The site on Veg protein from Bacillota asks an antibody to accommodate several kinds of chemistry at once. A run of positively charged side chains follows a pair of glycines, which offer only backbone, and the neighbouring strands mix hydrophobic, polar and charged residues. The binder is an antibody Fv. All structures and outcomes described here are computed predictions, and none comes from an experiment.

Target sequence: MEKIRTLASIKKDIEGHIGERVTLKANGGRRKVLVNNGVLESVYPSIFVVRLDTDTQRTVTYSYSDVLTKTVQLVYIG

Starting Fv: VH: QVQLVQSGAEVKKPGASVKVSCKASGYTFTDDSINWVRQAPGQGLEWMGEIEIGSGETYYDEKFQGRVTMTRDTSISTAYMELSRLRSDDTAVYYCARIAENGEFTLDYWGQGTTVTVSS VL: DIQMTQSPSFLSASVGDRVTITCRASQSVLSLLAWYQQKPEKAPKRLIYKIFFLASGVPSRFSGSGSGTEFTLTISSLQPEDFATYYCQQYYSDPLTFGQGTKLEIK

In silico complex, binder last:
Amino acid sequence: MEKIRTLASIKKDIEGHIGERVTLKANGGRRKVLVNNGVLESVYPSIFVVRLDTDTQRTVTYSYSDVLTKTVQLVYIG
Amino acid sequence: QVQLVQSGAEVKKPGASVKVSCKASGYTFTDDSINWVRQAPGQGLEWMGEIEIGSGETYYDEKFQGRVTMTRDTSISTAYMELSRLRSDDTAVYYCARIAENGEFTLDYWGQGTTVTVSS
Amino acid sequence: DIQMTQSPSFLSASVGDRVTITCRASQSVLSLLAWYQQKPEKAPKRLIYKIFFLASGVPSRFSGSGSGTEFTLTISSLQPEDFATYYCQQYYSDPLTFGQGTKLEIK
Repeated sequence: MEKIRTLASIKKDIEGHIGERVTLKANGGRRKVLVNNGVLESVYPSIFVVRLDTDTQRTVTYSYSDVLTKTVQLVYIG
Repeated sequence: QVQLVQSGAEVKKPGASVKVSCKASGYTFTDDSINWVRQAPGQGLEWMGEIEIGSGETYYDEKFQGRVTMTRDTSISTAYMELSRLRSDDTAVYYCARIAENGEFTLDYWGQGTTVTVSS
Repeated sequence: DIQMTQSPSFLSASVGDRVTITCRASQSVLSLLAWYQQKPEKAPKRLIYKIFFLASGVPSRFSGSGSGTEFTLTISSLQPEDFATYYCQQYYSDPLTFGQGTKLEIK
């Protein structure tokens, strides 16, 4: 989905990619941006979880509203 | 376990300088930033500035520009905040706090605070 | 600078009560809003980030809501250990700014 229009359509798209690798770009405010590869690990009614490909294997959590406002962007790698 | 341990309380005269240290442990110090926040007696929280530890770049609140210097020594995982030309209204508890650059970008771990008293 | 205004400044409530603290930003901060709890003579502790995500170890009776310029922190059933001062904080732009605080007293 190249154009994000509704929370429902965003959720449906993300649900279709559980377990897939993603590039995550998140606006951290100020001068801060998170850019990492990871795995779309799980989805929930209002939020989803990405496990980052970092040494610490951190998870980060975002809402579907974050995608709608482009606070976070996901690009599926494969 | 992330921990930030600050230097002890300081008593200063107006016009002097103070340098507070903040020793980090439990994480890769150069990956993240250290922010300094102060709290005057009975008052709220006031952000002073940030140092990005890896690069050494600093960002100060305008009201402290010219009086504050934030530095770090990566060899001992320690950040410093120096405030010069002290006034009685600089009396406060000074906190260091971490922002994880690969996380939520909030002040997730705080030092215990350093009381600085400026006698008027 | 973005001004953060909390309401009320002081709140007295009983154990078991539902309490709500509001925070208004002078301009949109998108979703980049956090809540901190500070107990007497202690450093602040992060409760919530991105409006409504609970920090690790924070009890589920705490919740956040809002968007853009208007935000709330809710404690669904007040406990004795919730006696503290609460601060909202925007991290959308420099300088980072905090609300003036809400002191919660439990009877």

Residues are numbered sequentially along each chain, without an antibody numbering scheme. Each design is made from, and compared with, the template, meaning the best design so far.

## Design 1: light-chain F52Q

Light-chain F52, in CDR-L2, rests against target S63. The computed result for F52Q is essentially unaltered binding, and the template is retained. The glutamine only grazes target S46, I47 and S63, which suggests that the ring's contact contributes little in this template.

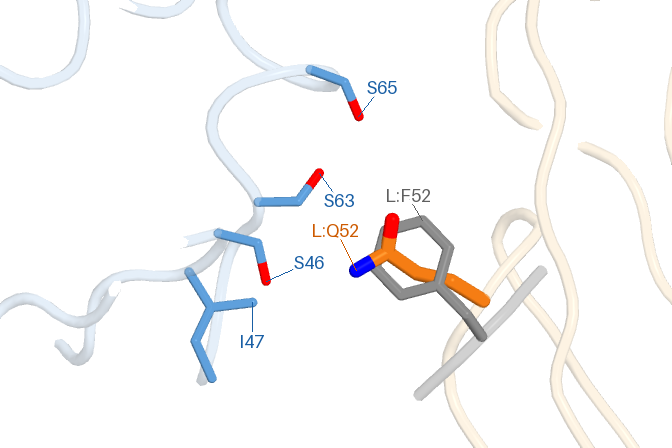
Light-chain F52Q, with the old side chain in gray, the new one in orange, and target S46, I47, S63 and S65 in blue. Only one of the repeated predictions is pictured each time, with dashes for its possible hydrogen bonds; the text counts only contacts that most of the models share.

## Design 2: heavy-chain E101V

Heavy-chain E101, in CDR-H3, lies along target K32 and forms a salt bridge with it. E101V does essentially nothing to predicted binding and is not kept. The valine meets target L34 and light-chain F52 reaches target I47, while heavy-chain E52 loses its salt bridge to target R31 and heavy-chain N102 its hydrogen bond to target R58. The added hydrophobic contact may offset the polar losses.

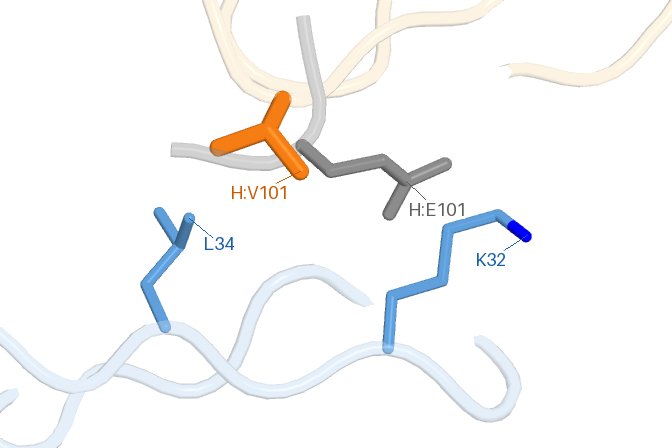
Heavy-chain E101V with target K32 and L34.

## Design 3: heavy-chain I99L

Heavy-chain I99, in CDR-H3, also sits against target K32. Upon I99L, the complex is predicted to form about as readily, so the template stands. Leucine preserves the contact, although heavy-chain N102 loses its hydrogen bond to target R58. Either isomer seems able to cover the hydrocarbon part of the lysine.

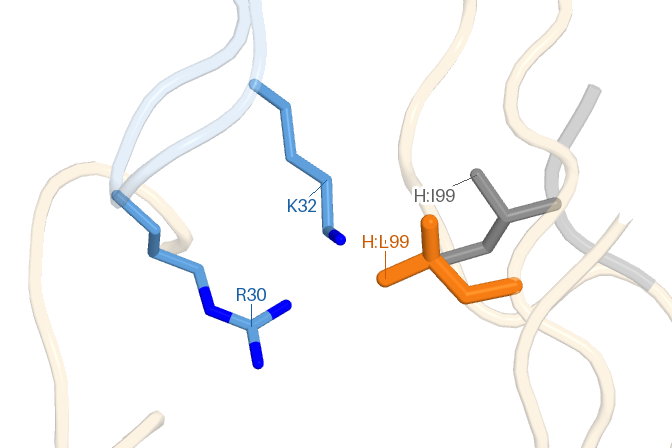
Heavy-chain I99L with target R30 and K32.

## Design 4: light-chain Y92E

Light-chain Y92, in CDR-L3, shares a backbone-to-backbone hydrogen bond with target R30. For Y92E, modelled binding holds steady, and the change is not adopted. The hydrogen bond survives, as suits an interaction that needs no particular side chain, while light-chain F52 slips away from target S63. The added negative charge finds no salt bridge despite the arginine nearby.

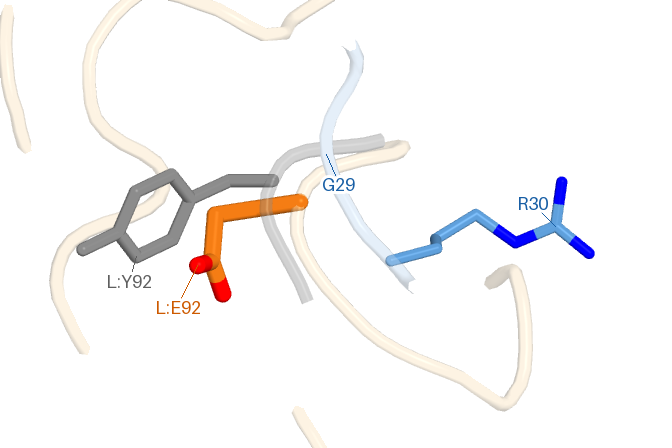
Light-chain Y92E with target G29 and R30.

## Design 5: light-chain L32F

Light-chain L32, in CDR-L1, just reaches target N27, G28 and G29. Introducing L32F is expected to raise binding, and this design becomes the template.

The phenylalanine lies firmly against the same stretch. Glycines leave the backbone accessible, and a broad, flat ring probably covers it better than a branched leucine does. Elsewhere, light-chain K50 gains a salt bridge to target D66, while packing is lost between light-chain F52 and target S63 and between light-chain D94 and target R30.

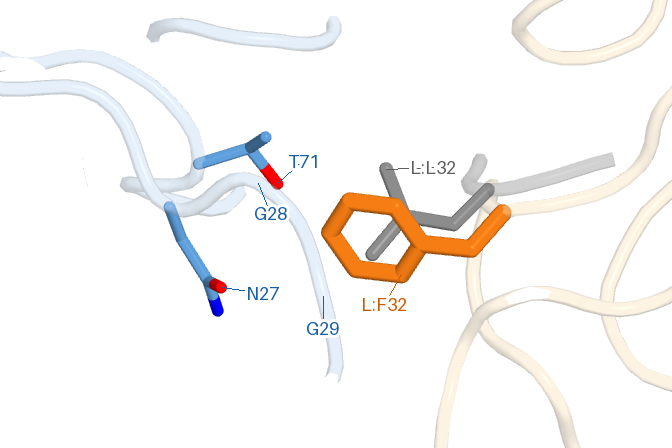
Light-chain L32F with target N27, G28, G29 and T71.

## Design 6: light-chain F53I

Light-chain F53, in CDR-L2, spans target I47, T61, Y62 and S63. In the prediction, F53I appears to improve binding, and it joins L32F in the template. Isoleucine keeps the contacts with target I47, T61 and Y62, and light-chain F52 takes over the one with target S63. This patch apparently does not require an aromatic ring, and a more compact hydrophobic residue may let the loop settle better.

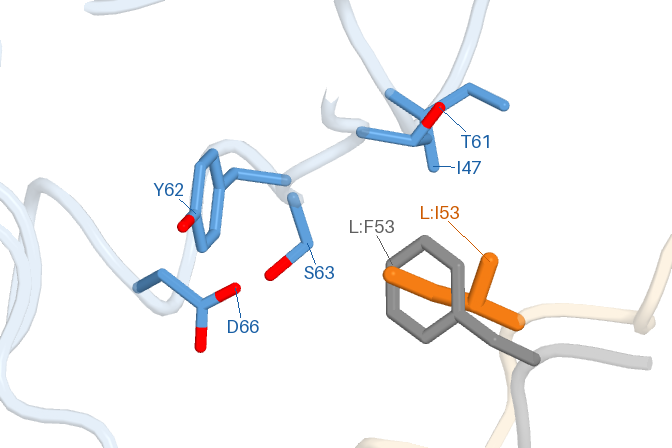
Light-chain F53I with target I47, T61, Y62, S63 and D66.

## Design 7: heavy-chain A100Y

Heavy-chain A100, in CDR-H3, makes only glancing contact with target R58. Weaker binding is computed for A100Y, and alanine stays. The tyrosine presses against that arginine and no other contact is lost, so the contacts do not explain the result. One possibility is that the loop accommodates the extra bulk poorly.

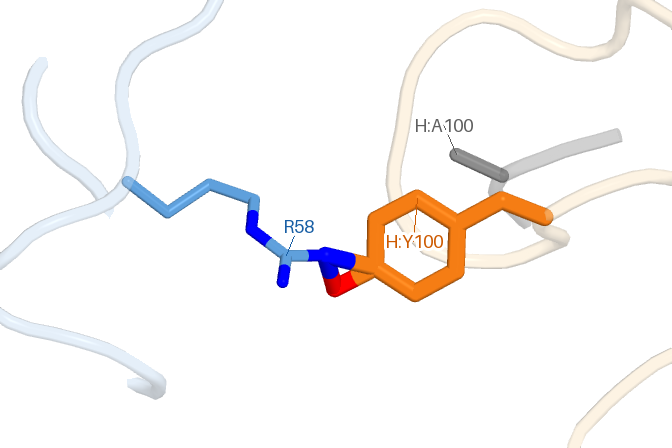
Heavy-chain A100Y with target R58.

## Design 8: heavy-chain F105M

Heavy-chain F105, in CDR-H3, nestles against target G28, K32 and L34. Relative to the template, F105M reduces predicted binding and is set aside.

Methionine touches the same residues, but the surrounding interface loosens. Heavy-chain E52 loses its salt bridge to target R31, heavy-chain E101 its packing against target K32, and light-chain I53 its contact with target Y62. A flexible chain may brace this region less well than a rigid ring.

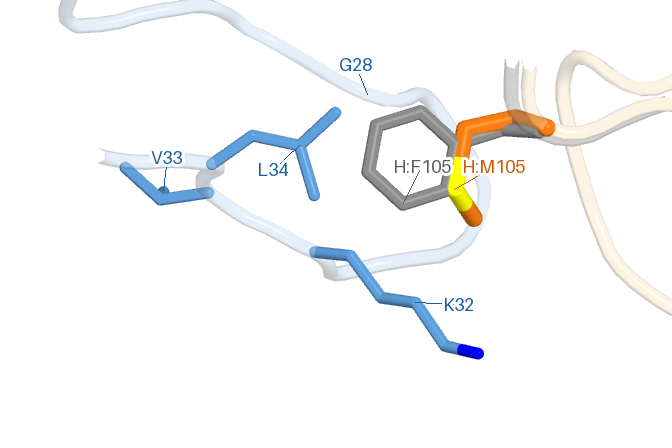
Heavy-chain F105M with target G28, K32, V33 and L34.

## Design 9: heavy-chain G103I

Heavy-chain G103, in CDR-H3, brushes target V60 and Y62. Upon G103I, the modelled complex forms far less readily, and the template keeps its glycine. The isoleucine lies against target R58. Glycine permits close approach and backbone angles that a branched residue disfavors, so crowding or loop strain is a plausible cause, although the contacts alone do not show it.

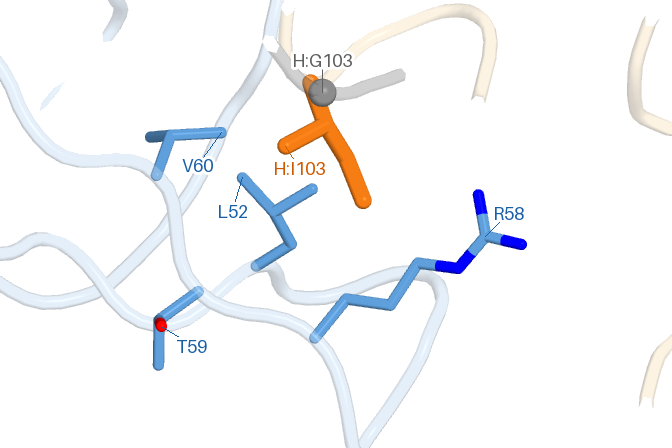
Heavy-chain G103I with target L52, R58, T59 and V60.

## Design 10: heavy-chain F105E

F105E puts an acid in place of the heavy-chain ring that contacts target G28, K32 and L34. Predicted binding deteriorates sharply, and the change is dropped.

The glutamate still touches target G28 and L34 and forms a salt bridge with target K32. However, target R31 loses its salt bridges to heavy-chain E50 and E52 and its contact with heavy-chain Y59. The new ion pair probably cannot repay those losses and the cost of removing water from a carboxylate beside a leucine.

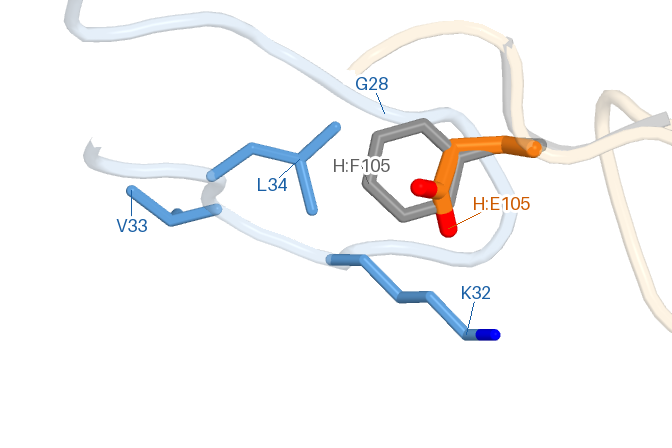
Heavy-chain F105E with target G28, K32, V33 and L34.

## Design 11: light-chain Y91R

Light-chain Y91, in CDR-L3, skims target G28, G29 and R30. Introducing Y91R is expected to lower binding, so tyrosine is retained.

The arginine hydrogen-bonds to the backbone of target G28. Light-chain S31 gains a hydrogen bond to target D66, and light-chain F32 reaches target T71. Light-chain K50 trades its salt bridge with target D66 for a hydrogen bond to the target T61 backbone, and light-chain I53 leaves target Y62. These losses, or a positive charge near the target's basic run, may outweigh the gains.

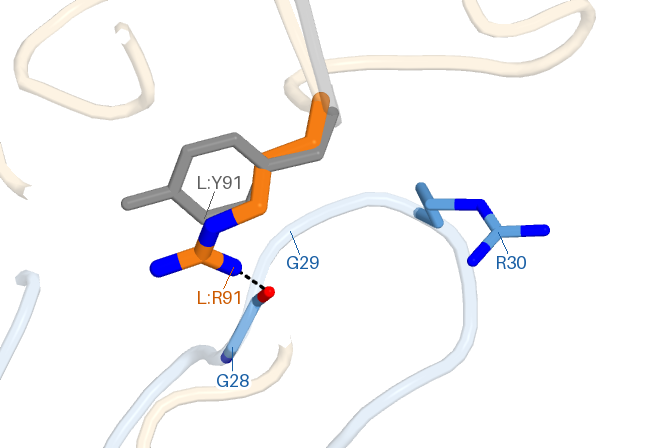
Light-chain Y91R with target G28, G29 and R30.

## Design 12: heavy-chain F105N

F105N places a small, neutral amide where the heavy-chain ring meets target G28, K32 and L34. It appears to impair modelled binding severely and is not carried forward.

Asparagine touches target G28 and hydrogen-bonds to its backbone, but gives up target K32 and L34. Light-chain Y91 gains a backbone hydrogen bond with target R30, while heavy-chain E50, E52 and Y59 again lose their hold on target R31. Both polar replacements fare worse than methionine, suggesting that hydrophobicity matters here and that the ring's shape adds to it.

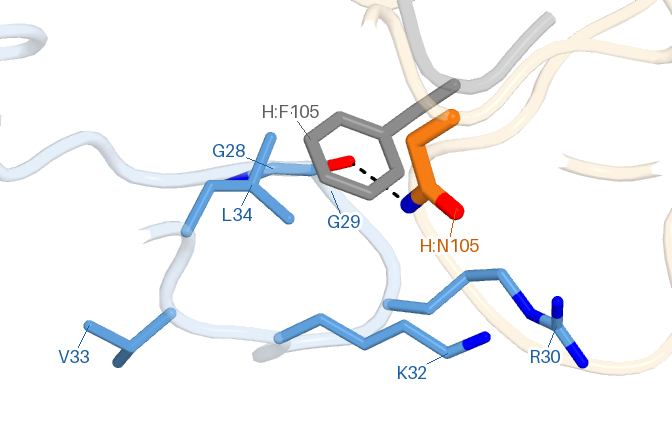
Heavy-chain F105N with target G28, G29, R30, K32, V33 and L34.

## Design 13: heavy-chain E104Q

Heavy-chain E104, in CDR-H3, has only marginal contact with target T59. Tighter binding is computed for E104Q, which enters the template. The glutamine settles against target V60, with no contacts gained or lost elsewhere. The glutamate has no salt bridge to the target, and a neutral amide of similar size is probably easier to place against a valine.

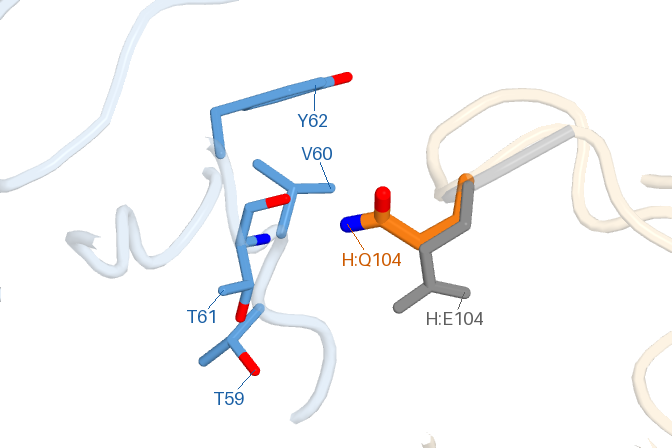
Heavy-chain E104Q with target T59, V60, T61 and Y62.

## Design 14: heavy-chain G103K

In this template, heavy-chain G103 lightly touches target L34, V60 and Y62. G103K greatly reduces predicted binding and is discarded.

The lysine lies against target R58, bringing like charges together. That arginine parts from heavy-chain R98 and no longer rests on heavy-chain N102. Light-chain I53 loses target I47, although light-chain F32 gains target T71. Repulsion may contribute, but uncharged isoleucine also fares very poorly here, so the likelier common cause is the loss of glycine's small size or flexibility.

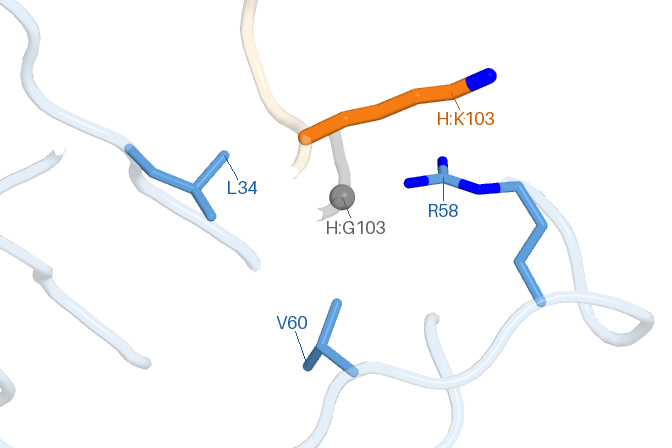
Heavy-chain G103K with target L34, R58 and V60.

## Design 15: light-chain I53A

Light-chain I53 covers target I47, T61 and Y62. Upon I53A, the complex is predicted to form far less readily, and isoleucine stays.

Alanine holds only target T61. New contacts from light-chain K50 to target Y62 and from light-chain F32 to target T71 do not compensate. Together with F53I, this suggests a preferred size and shape, with enough hydrophobic surface to reach target I47 and Y62 but less bulk than phenylalanine.

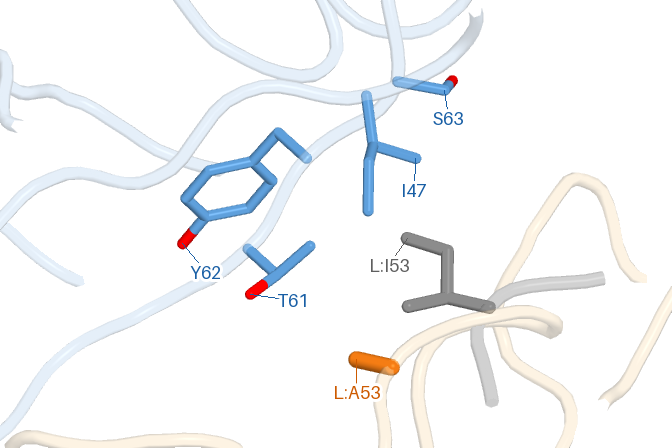
Light-chain I53A with target I47, T61, Y62 and S63.

## The final design and the target's preferences

The best design overall is design 13, which combines light-chain L32F+F53I with heavy-chain E104Q. It is predicted to bind far better than the starting Fv, and its interface is modelled with moderate confidence.

Final Fv: VH: QVQLVQSGAEVKKPGASVKVSCKASGYTFTDDSINWVRQAPGQGLEWMGEIEIGSGETYYDEKFQGRVTMTRDTSISTAYMELSRLRSDDTAVYYCARIAENGQFTLDYWGQGTTVTVSS VL: DIQMTQSPSFLSASVGDRVTITCRASQSVLSFLAWYQQKPEKAPKRLIYKIFILASGVPSRFSGSGSGTEFTLTISSLQPEDFATYYCQQYYSDPLTFGQGTKLEIK

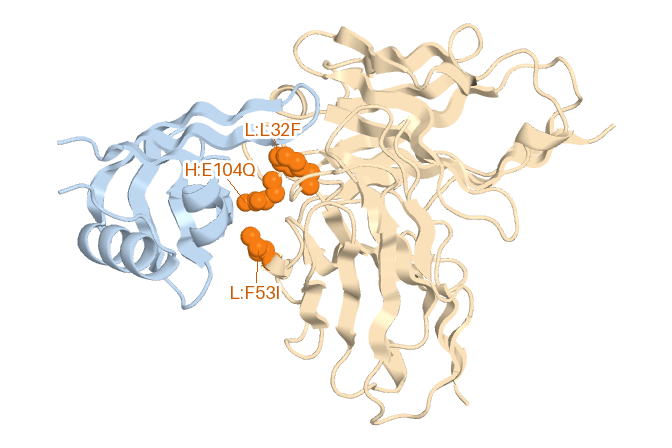
The whole final complex, with the target in pale blue, the binder in pale orange, and the side chains that differ from the start as orange spheres.

The predictions favor a well-fitted, largely nonpolar set of side chains: an aromatic ring at light-chain 32 over target N27 to G29, phenylalanine at heavy-chain 105 against target G28 and K32 to L34, and a medium-sized hydrophobic residue at light-chain 53 against target I47, T61 and Y62. Near target V60, they favor glycine at heavy-chain 103 and a neutral amide at heavy-chain 104. Heavy-chain E50 and E52 and light-chain D94 supply acidic partners for the target's R30 to R31 and K32 run, although no change tests them directly.

The substitutions tried at heavy-chain 99 and 101 and light-chain 52 and 92 make little predicted difference. The predictions disfavor added bulk at heavy-chain 100 or 103, a flexible or polar replacement at heavy-chain 105, arginine at light-chain 91, and truncation at light-chain 53. A new hydrogen bond or salt bridge brings no predicted benefit here when it costs a well-seated hydrophobic side chain.